Engineer: The target is NrdH-redoxin: MSGESGTLVVYTTTHCSDCRLAKAVLAETGTPYRHVNLDESPEAAATVMALNGGYRSVPTLVFPDGRVLVEPSRRELLEALKTMQRGA

The starting binder is a nanobody: QVKLQESGGGLVQPGGSLRLSCASSVPLSSLNDMGWYRQAPGKQRELVAGIADRVGTIYADSVKGRFTISRDDAKNTVFLQMNSLTTEDTAVYYCNAEEKEGPFYDNYWGQGTQVTVSS

The predicted pose of the binder on its target:
Amino acid sequence: MSGESGTLVVYTTTHCSDCRLAKAVLAETGTPYRHVNLDESPEAAATVMALNGGYRSVPTLVFPDGRVLVEPSRRELLEALKTMQRGA
Amino acid sequence: QVKLQESGGGLVQPGGSLRLSCASSVPLSSLNDMGWYRQAPGKQRELVAGIADRVGTIYADSVKGRFTISRDDAKNTVFLQMNSLTTEDTAVYYCNAEEKEGPFYDNYWGQGTQVTVSS
């Protein structure tokens, strides 16, 4: 019925420094999120590849409104977070 | 339920040193991405230092060369050694870690410990 107001999900891999930095931005802004490691979940890896045209790219962030950011810069991520907050 | 407890904060003069500890209620091997954040009055919380098993350490530019994050798995404790402190380091310091919950990792925070650098 209504779109689910859920939590931002970050897809990562075990050896991903950019993923660590993306998660740090979320922590700094107080943005609730959950994290899924693609190395531990074949289903999540398939999900990311479907979102990214077949590529297993990380970090990939899926916003509650359905927006997807793939390997965003700090600036791109901060801007997306502002619009998520205002769109609520 | 992970519990994180910070200690070691206090009042110190500029140029001084402090060592913060973050004790975990679970083995550090069950945690992912551990780190220290700080929040000064009127400012946004900021990452200070992070440590992850397979990624290594990261530091905010403002603390590189002065702060060192480390872990002691036998003590279930993460440390932040802070040297050459300045008044700009005055803040509440928070410990953060992730633990797996099913297919997801969730974040846990300590209550914070105050560090005040003042003459």
């Amino acid at each position: 019925m209504s779109g689910e107001s859920g939590t931002l999900v970050v897809y990562t891999t075990t050896h991903c420094s950019d993923c660590r930095l993306a998660k740090a931005v979320l922590a700094e802004t107080g943005t609730p999120y959950r994290h899924v490691n693609l190395d531990e979940s074949p289903e999540a890896a398939a999900t990311v590849m479907a979102l990214n045209g077949g590529y297993r790219s990380v970090p990939t962030l899926v916003f509650p409104d359905g927006r997807v950011l793939v390997e965003p810069s700090r600036r791109e991520l901060l801007e997306a977070l502002k619009t998520m907050q205002r769109g609520a | 339920q992970v519990k994180l407890q910070e200690s070691g904060g206090g009042l110190v003069q500029p140029g001084g040193s402090l060592r913060l500890s973050c004790a975990s209620s679970v083995p550090l091997s069950s945690l992912n991405d551990m780190g220290w954040y700080r929040q000064a009055p009127g400012k946004q919380r900021e990452l200070v230092a992070g440590i992850a098993d397979r990624v290594g350490t990261i530091y905010a530019d403002s603390v590189k060369g002065r702060f060192t994050i480390s872990r002691d798995d036998a003590k279930n404790t993460v440390f932040l050694q802070m040297n050459s402190l300045t008044t700009e380091d005055t803040a509440v310091y928070y410990c953060n870690a992730e633990e797996k919950e099913g297919p997801f990792y969730d974040n846990y925070w300590g209550q914070g410990t105050q560090v005040t650098v003042s003459s």

Where do they meet?

Analyst: All structures and binding effects here are computed predictions, not measurements. Numbering is sequential along each chain, not by an antibody scheme. The binder's framework rests on the target helix carrying A24, A27 and E28, while binder D33 and E98 form salt bridges with target K23. CDR2 lies by target R20, and CDR3 runs along target Y33 to V36 and reaches E40.

Engineer: In CDR2, V55 grazes target T14 and H15. In CDR3, F104 lies against target V9, R34 and V36. Does V55T with F104W make it bind better?

Analyst: Yes, predicted binding goes up, and this mutant becomes the current lead. T55 hydrogen-bonds to target R20, including through its backbone, and W104 covers the same residues with a larger ring. Either swap could be responsible.

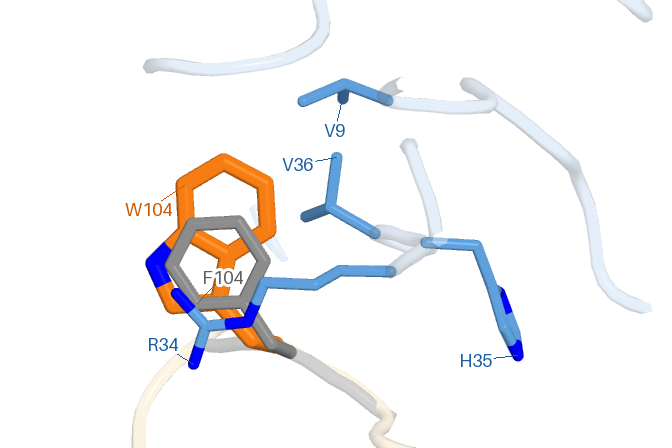
F104W beside target V9, R34, H35 and V36, with the old side chain gray, the new one orange and the target blue. Each close-up shows one of several predicted models, with close polar atoms joined by dashes; a bond that most other predictions lack is treated as absent in the text.

Engineer: The backbone of G56 in CDR2 hydrogen-bonds to target R20, and K100 in CDR3 forms a salt bridge with target E40. Do G56S and K100N leave the target more firmly bound?

Analyst: No, far less firmly in the prediction. No reliable binding arrangement emerges, so losing the salt bridge is only a possible cause.

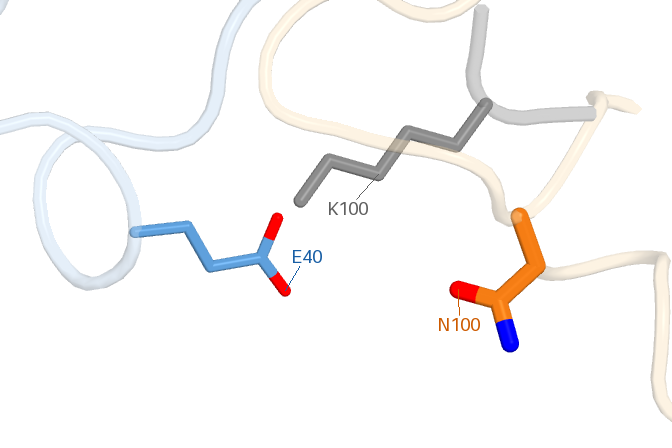
K100N beside target E40.

Engineer: M34 in CDR1 has no lasting target contact, while N107 in CDR3 rests on target Y33 and hydrogen-bonds to it. Is binding better after M34V and N107L, or not?

Analyst: Not better. It is predicted to be about unchanged, so neither is kept. Leucine still lies against target Y33, and its nonpolar contact may offset the missing hydrogen bond. Elsewhere, binder A52 meets target R20 and binder R54 leaves target T14.

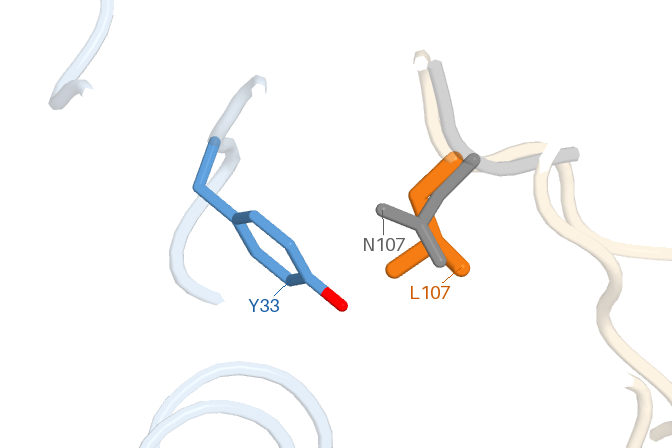
N107L beside target Y33.

Engineer: In CDR2, I58 leans on target R20, which G56's backbone also holds. Does G56S with I58A tend to improve or spoil binding?

Analyst: It tends to spoil modelled binding. Neither new residue keeps a steady contact, and binder R54 loses target T14. A weaker hold around the target's R20 is a plausible cause.

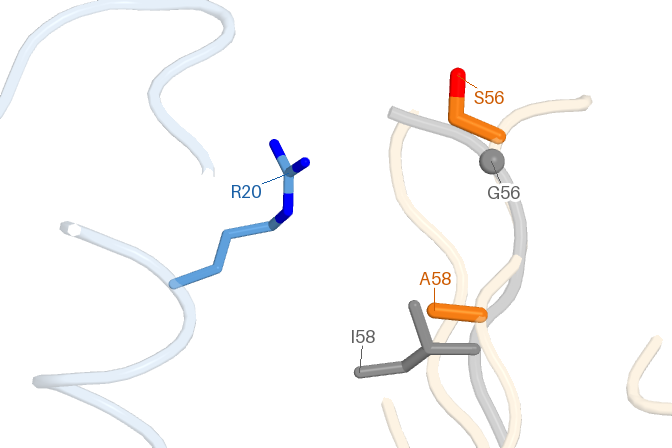
I58A and G56S beside target R20.

Engineer: Now pair G56S with N107L, changing the residues that hydrogen-bond to target R20 and Y33 respectively. Tighter, looser or the same?

Analyst: Tighter, as computed, and both join the current lead. S56 has no steady contact, and L107 rests on target Y33. Binder R54 leaves target T14, but binder A52 gains target R20, and binder D53 settles against target H15 and hydrogen-bonds to its backbone. That shift in CDR2 may explain the gain, though neither swap helps in its earlier pairings.

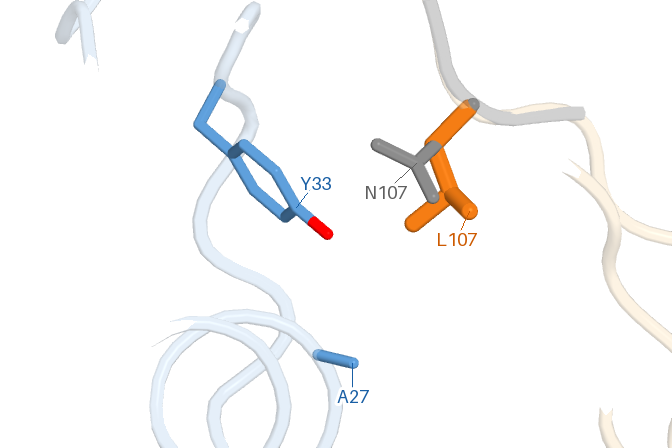
N107L beside target A27 and Y33.

Engineer: M34 has no stable partner, and K100 still pairs with target E40. After M34V and K100N, does the nanobody bind more or less avidly?

Analyst: Much less avidly, the prediction suggests. V34 stays uninvolved and N100 only brushes target E40. Binder E98 gains a hydrogen bond to target Y33, while binder D53 stops resting on target H15. Removing the lysine may leave this acidic loop too negative near the target's E40.

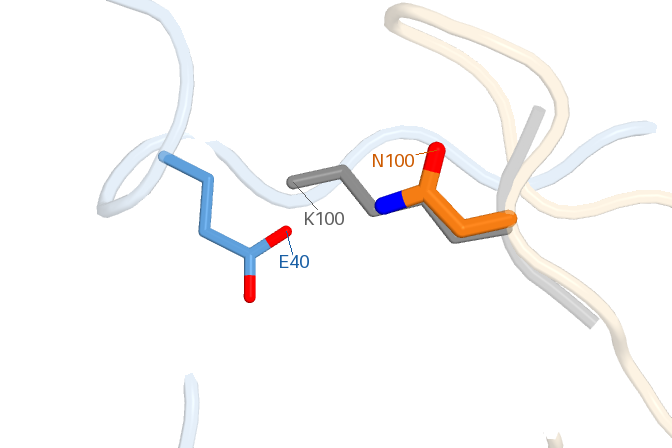
K100N with target E40.

Engineer: In CDR2, T57 makes no steady contact and I58 now just grazes target R20. In CDR3, D106 lies against target R34 in a salt bridge. Do T57I, I58A and D106A improve binding?

Analyst: No, predicted binding is far worse. I57 and A58 contribute as little contact as their predecessors, and A106 loses target R34. Binder E98 again gains its bond to target Y33, and binder D53 loses its packing against target H15. The broken salt bridge may matter here, but nothing separates it from the CDR2 swaps.

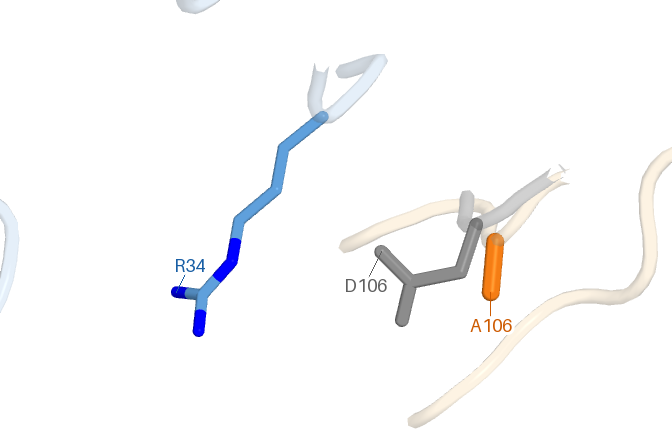
D106A beside target R34.

Engineer: E99 in CDR3 has no regular partner, while K100 and D106 pair with target E40 and R34. Do E99A, K100N and D106A hold the target more firmly than the current lead does?

Analyst: Yes, more firmly by prediction, and all three are carried forward. Both salt bridges go, A99 and N100 make no steady contact, and A106 skims target Y33. Binder E98 bonds to target Y33 and binder L107 reaches target A27, while packing is lost between binder D53 and target H15, and between binder W104 and target V9 and V36.

These contacts do not readily explain the gain. Perhaps removing two acids along with the lysine avoids the excess negative charge that K100N otherwise leaves.

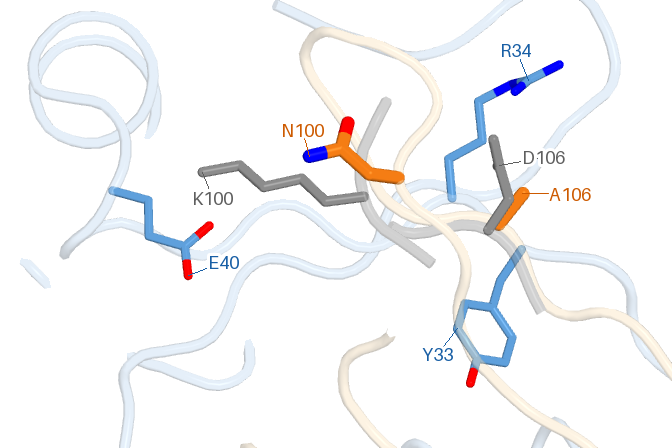
D106A and K100N beside target Y33, R34 and E40.

Engineer: D53 now touches target T14 and hydrogen-bonds to the backbone of target H15. N100 is free, and W104 rests on target R34. Is binding better after D53N, N100E and W104F, or not?

Analyst: It is not. Computed binding is far worse. N53 loses its contacts, and E100 puts a negative charge near target E40. F104 retains target R34, and binder E98 adds packing against target K23. Repulsion, the lost CDR2 contacts and the smaller ring could each contribute.

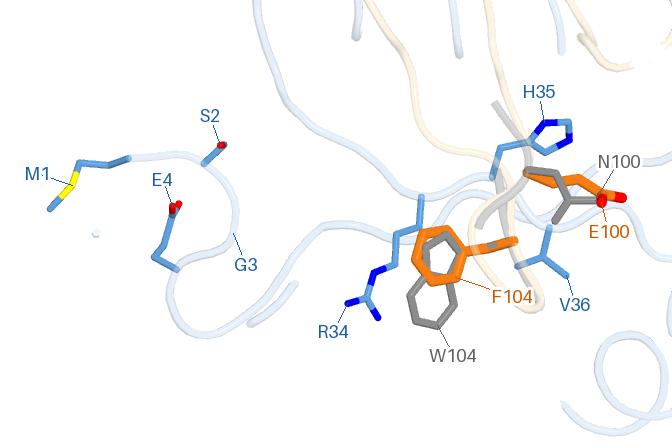
W104F and N100E with target M1 to E4 and R34 to V36.

Engineer: W104 lies on target R34, and L107 on target A27 and Y33. Does reverting both, with W104F and L107N, improve or spoil binding?

Analyst: It is predicted to spoil it badly. F104 still meets target R34, while N107 regains the hydrogen bond to target Y33 but loses target A27. Nonpolar bulk seems valuable at one or both positions.

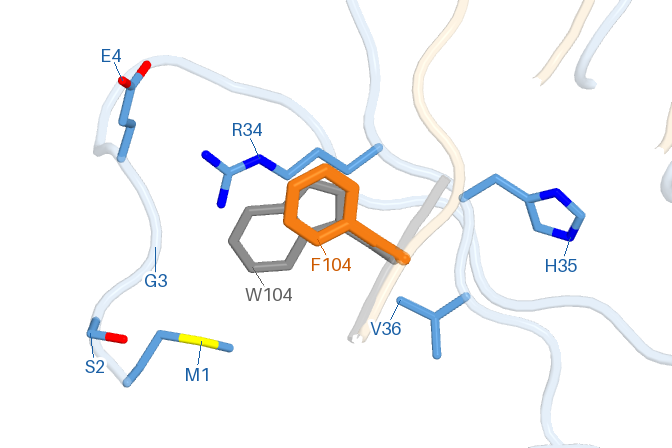
W104F with target M1 to E4 and R34 to V36.

Engineer: S56 brushes target H15, and I58 rests on target R20. Y105 in CDR3 lies against target H35 and E40, with a backbone-to-backbone hydrogen bond to the first and a hydrogen bond to the second. What is the verdict on S56G, I58P and Y105F: tighter, looser or the same?

Analyst: Far looser in the modelling, with no dependable placement of the binder. Phenylalanine lacks the hydroxyl that could bond to target E40, and proline may distort CDR2, but both explanations are conjecture.

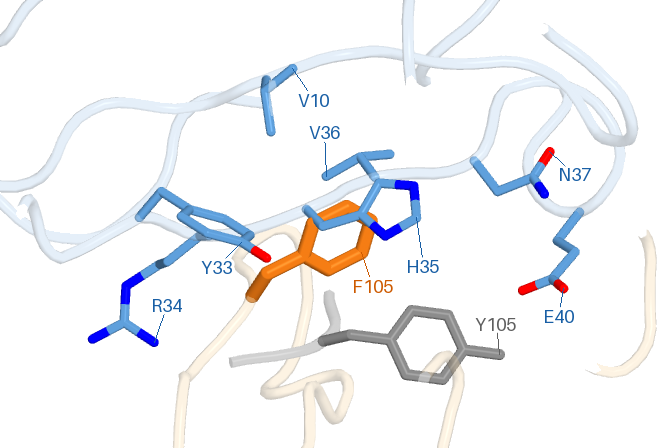
Y105F laid onto the earlier design's pose, near target Y33 to N37 and E40.

Engineer: A106 hardly reaches target Y33, while L107 contacts both it and target A27. After A106I and L107Y, is the target bound more or less avidly?

Analyst: Much less avidly, by prediction. I106 finds no steady partner. Y107 touches and hydrogen-bonds to target Y33 but gives up target A27. The larger side chains may fit this stretch poorly.

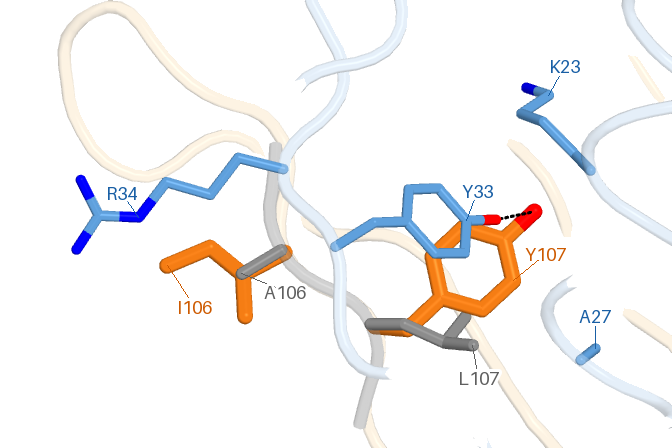
L107Y and A106I beside target K23, A27, Y33 and R34.

Engineer: R54 in CDR2 grazes target E40, and A106 grazes target Y33. E98 in CDR3 pairs with target K23, hydrogen-bonds to target Y33 and H35, and rests on the latter. Do R54G, E98N and A106R make binding better?

Analyst: No, expected binding falls steeply, and the complex is too uncertain for contacts to be read. Asparagine is shorter than glutamate and uncharged, so disruption of E98's network is a reasonable suspect, though the other swaps may share the blame.

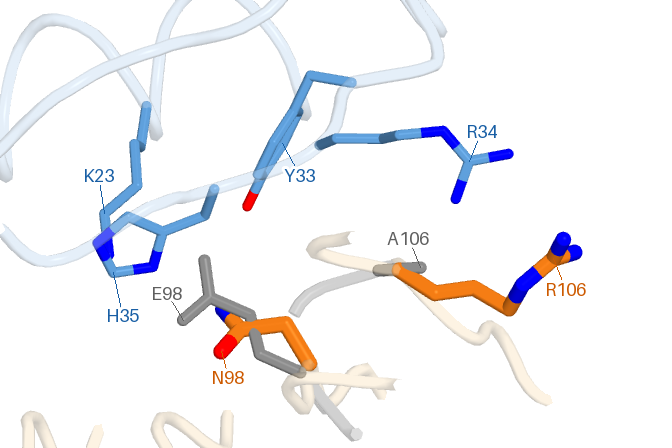
E98N and A106R laid onto the earlier design's pose, near target K23, Y33, R34 and H35.

Engineer: I58 sits against target R20, W104 against target R34, and A106 lightly against target Y33. Do I58Q, W104Y and A106W leave the target more firmly bound?

Analyst: No, far less firmly as computed, and no convincing arrangement appears. Tryptophan at 106 might crowd the loop, or the other swaps might weaken packing.

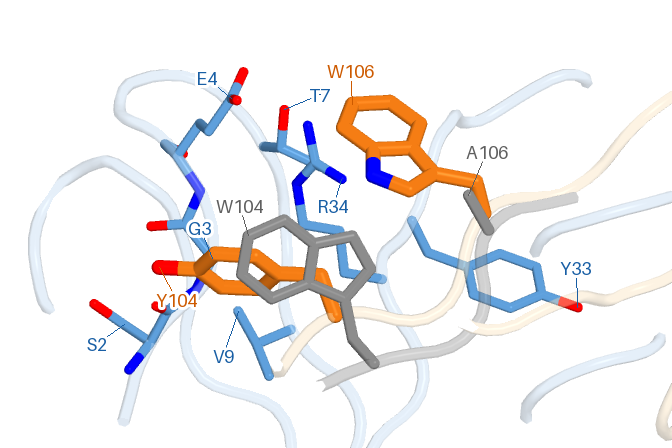
W104Y and A106W laid onto the earlier design's pose, near target residues including V9, Y33 and R34.

Engineer: D33 in CDR1 forms a salt bridge with target K23, A52 in CDR2 skims target R20, and L107 covers target A27 and Y33. Is binding better after D33N, A52D and L107N, or not?

Analyst: No, it is predicted to be far worse, without a trustworthy pose. Neutralizing a partner of target K23 and removing the leucine could both hurt, and the effect of A52D cannot be separated.

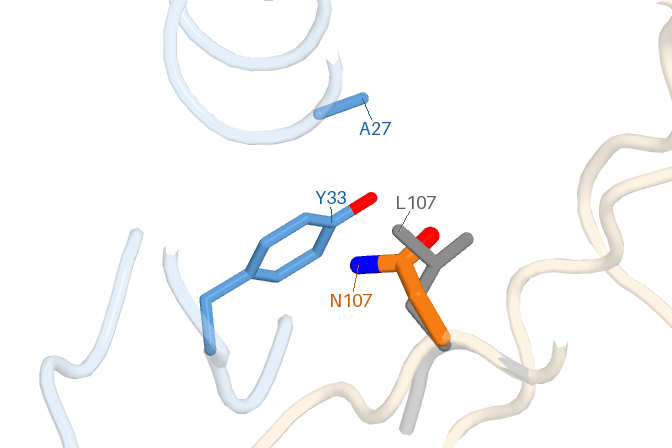
L107N laid onto the earlier design's pose, near target A27 and Y33.

Engineer: M34 still has no steady contact, and I58 leans on target R20. Does M34V with I58A tend to improve or spoil binding?

Analyst: It seems to do neither in the prediction, so the current lead stays. Neither new residue holds the target, but binder S56 gains a hydrogen bond to target R20, which may make up for the isoleucine.

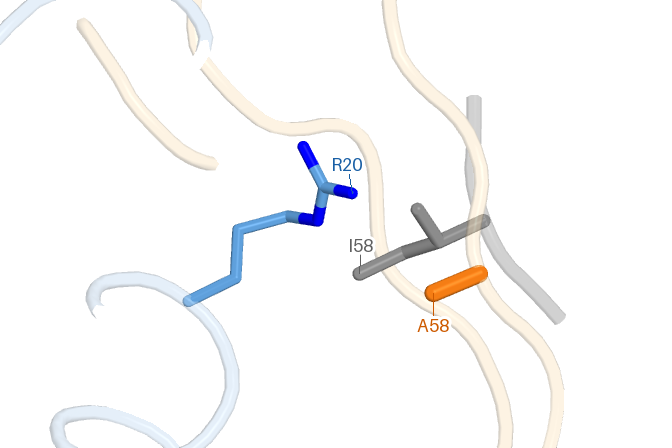
I58A beside target R20.

Engineer: Which design comes out best overall?

Analyst: The mutant carrying V55T, G56S, E99A, K100N, F104W, D106A and N107L. It is predicted to bind far better than the start, with a confidently modelled interface.

Its sequence is: QVKLQESGGGLVQPGGSLRLSCASSVPLSSLNDMGWYRQAPGKQRELVAGIADRTSTIYADSVKGRFTISRDDAKNTVFLQMNSLTTEDTAVYYCNAEANEGPWYALYWGQGTQVTVSS

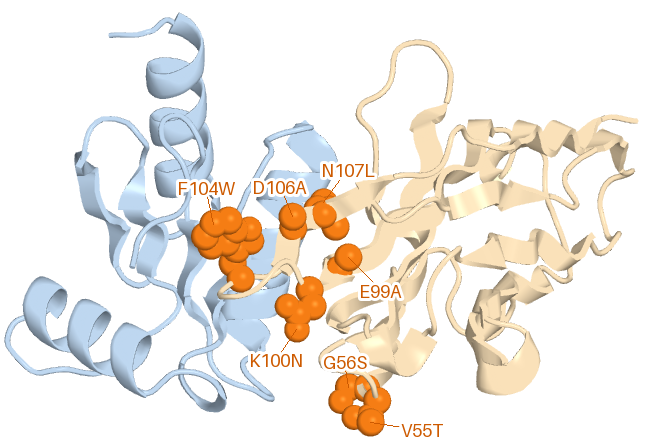
The whole final complex, with the target pale blue, the binder pale orange and the side chains that differ from the start as orange spheres.

Engineer: So what does this target want from a binder?

Analyst: The predictions favor acids at binder positions 33 and 98 facing target K23, with E98 also bonding to target Y33 and H35. Along the target strand they favor tryptophan at 104 against R34, and tyrosine at 105 engaging H35 and nearby E40. Leucine at 107 spans target A27 and Y33, while framework Y37, L47 and W109 hold the helix at target A27 and E28. In CDR2, D53 engages target T14 and H15, and I58 rests on target R20, though a hydrogen bond from binder S56 may substitute. These preferences come from contacts and grouped swaps, so individual credit is uncertain.

The predictions disfavor mutants that neutralize binder D33, D53 or E98, put an acid near target E40, add bulk at binder 106, or replace binder L107 with asparagine or tyrosine. The salt bridges from binder K100 and D106 appear dispensable, but only in the mutant that removes them together with E99's charge.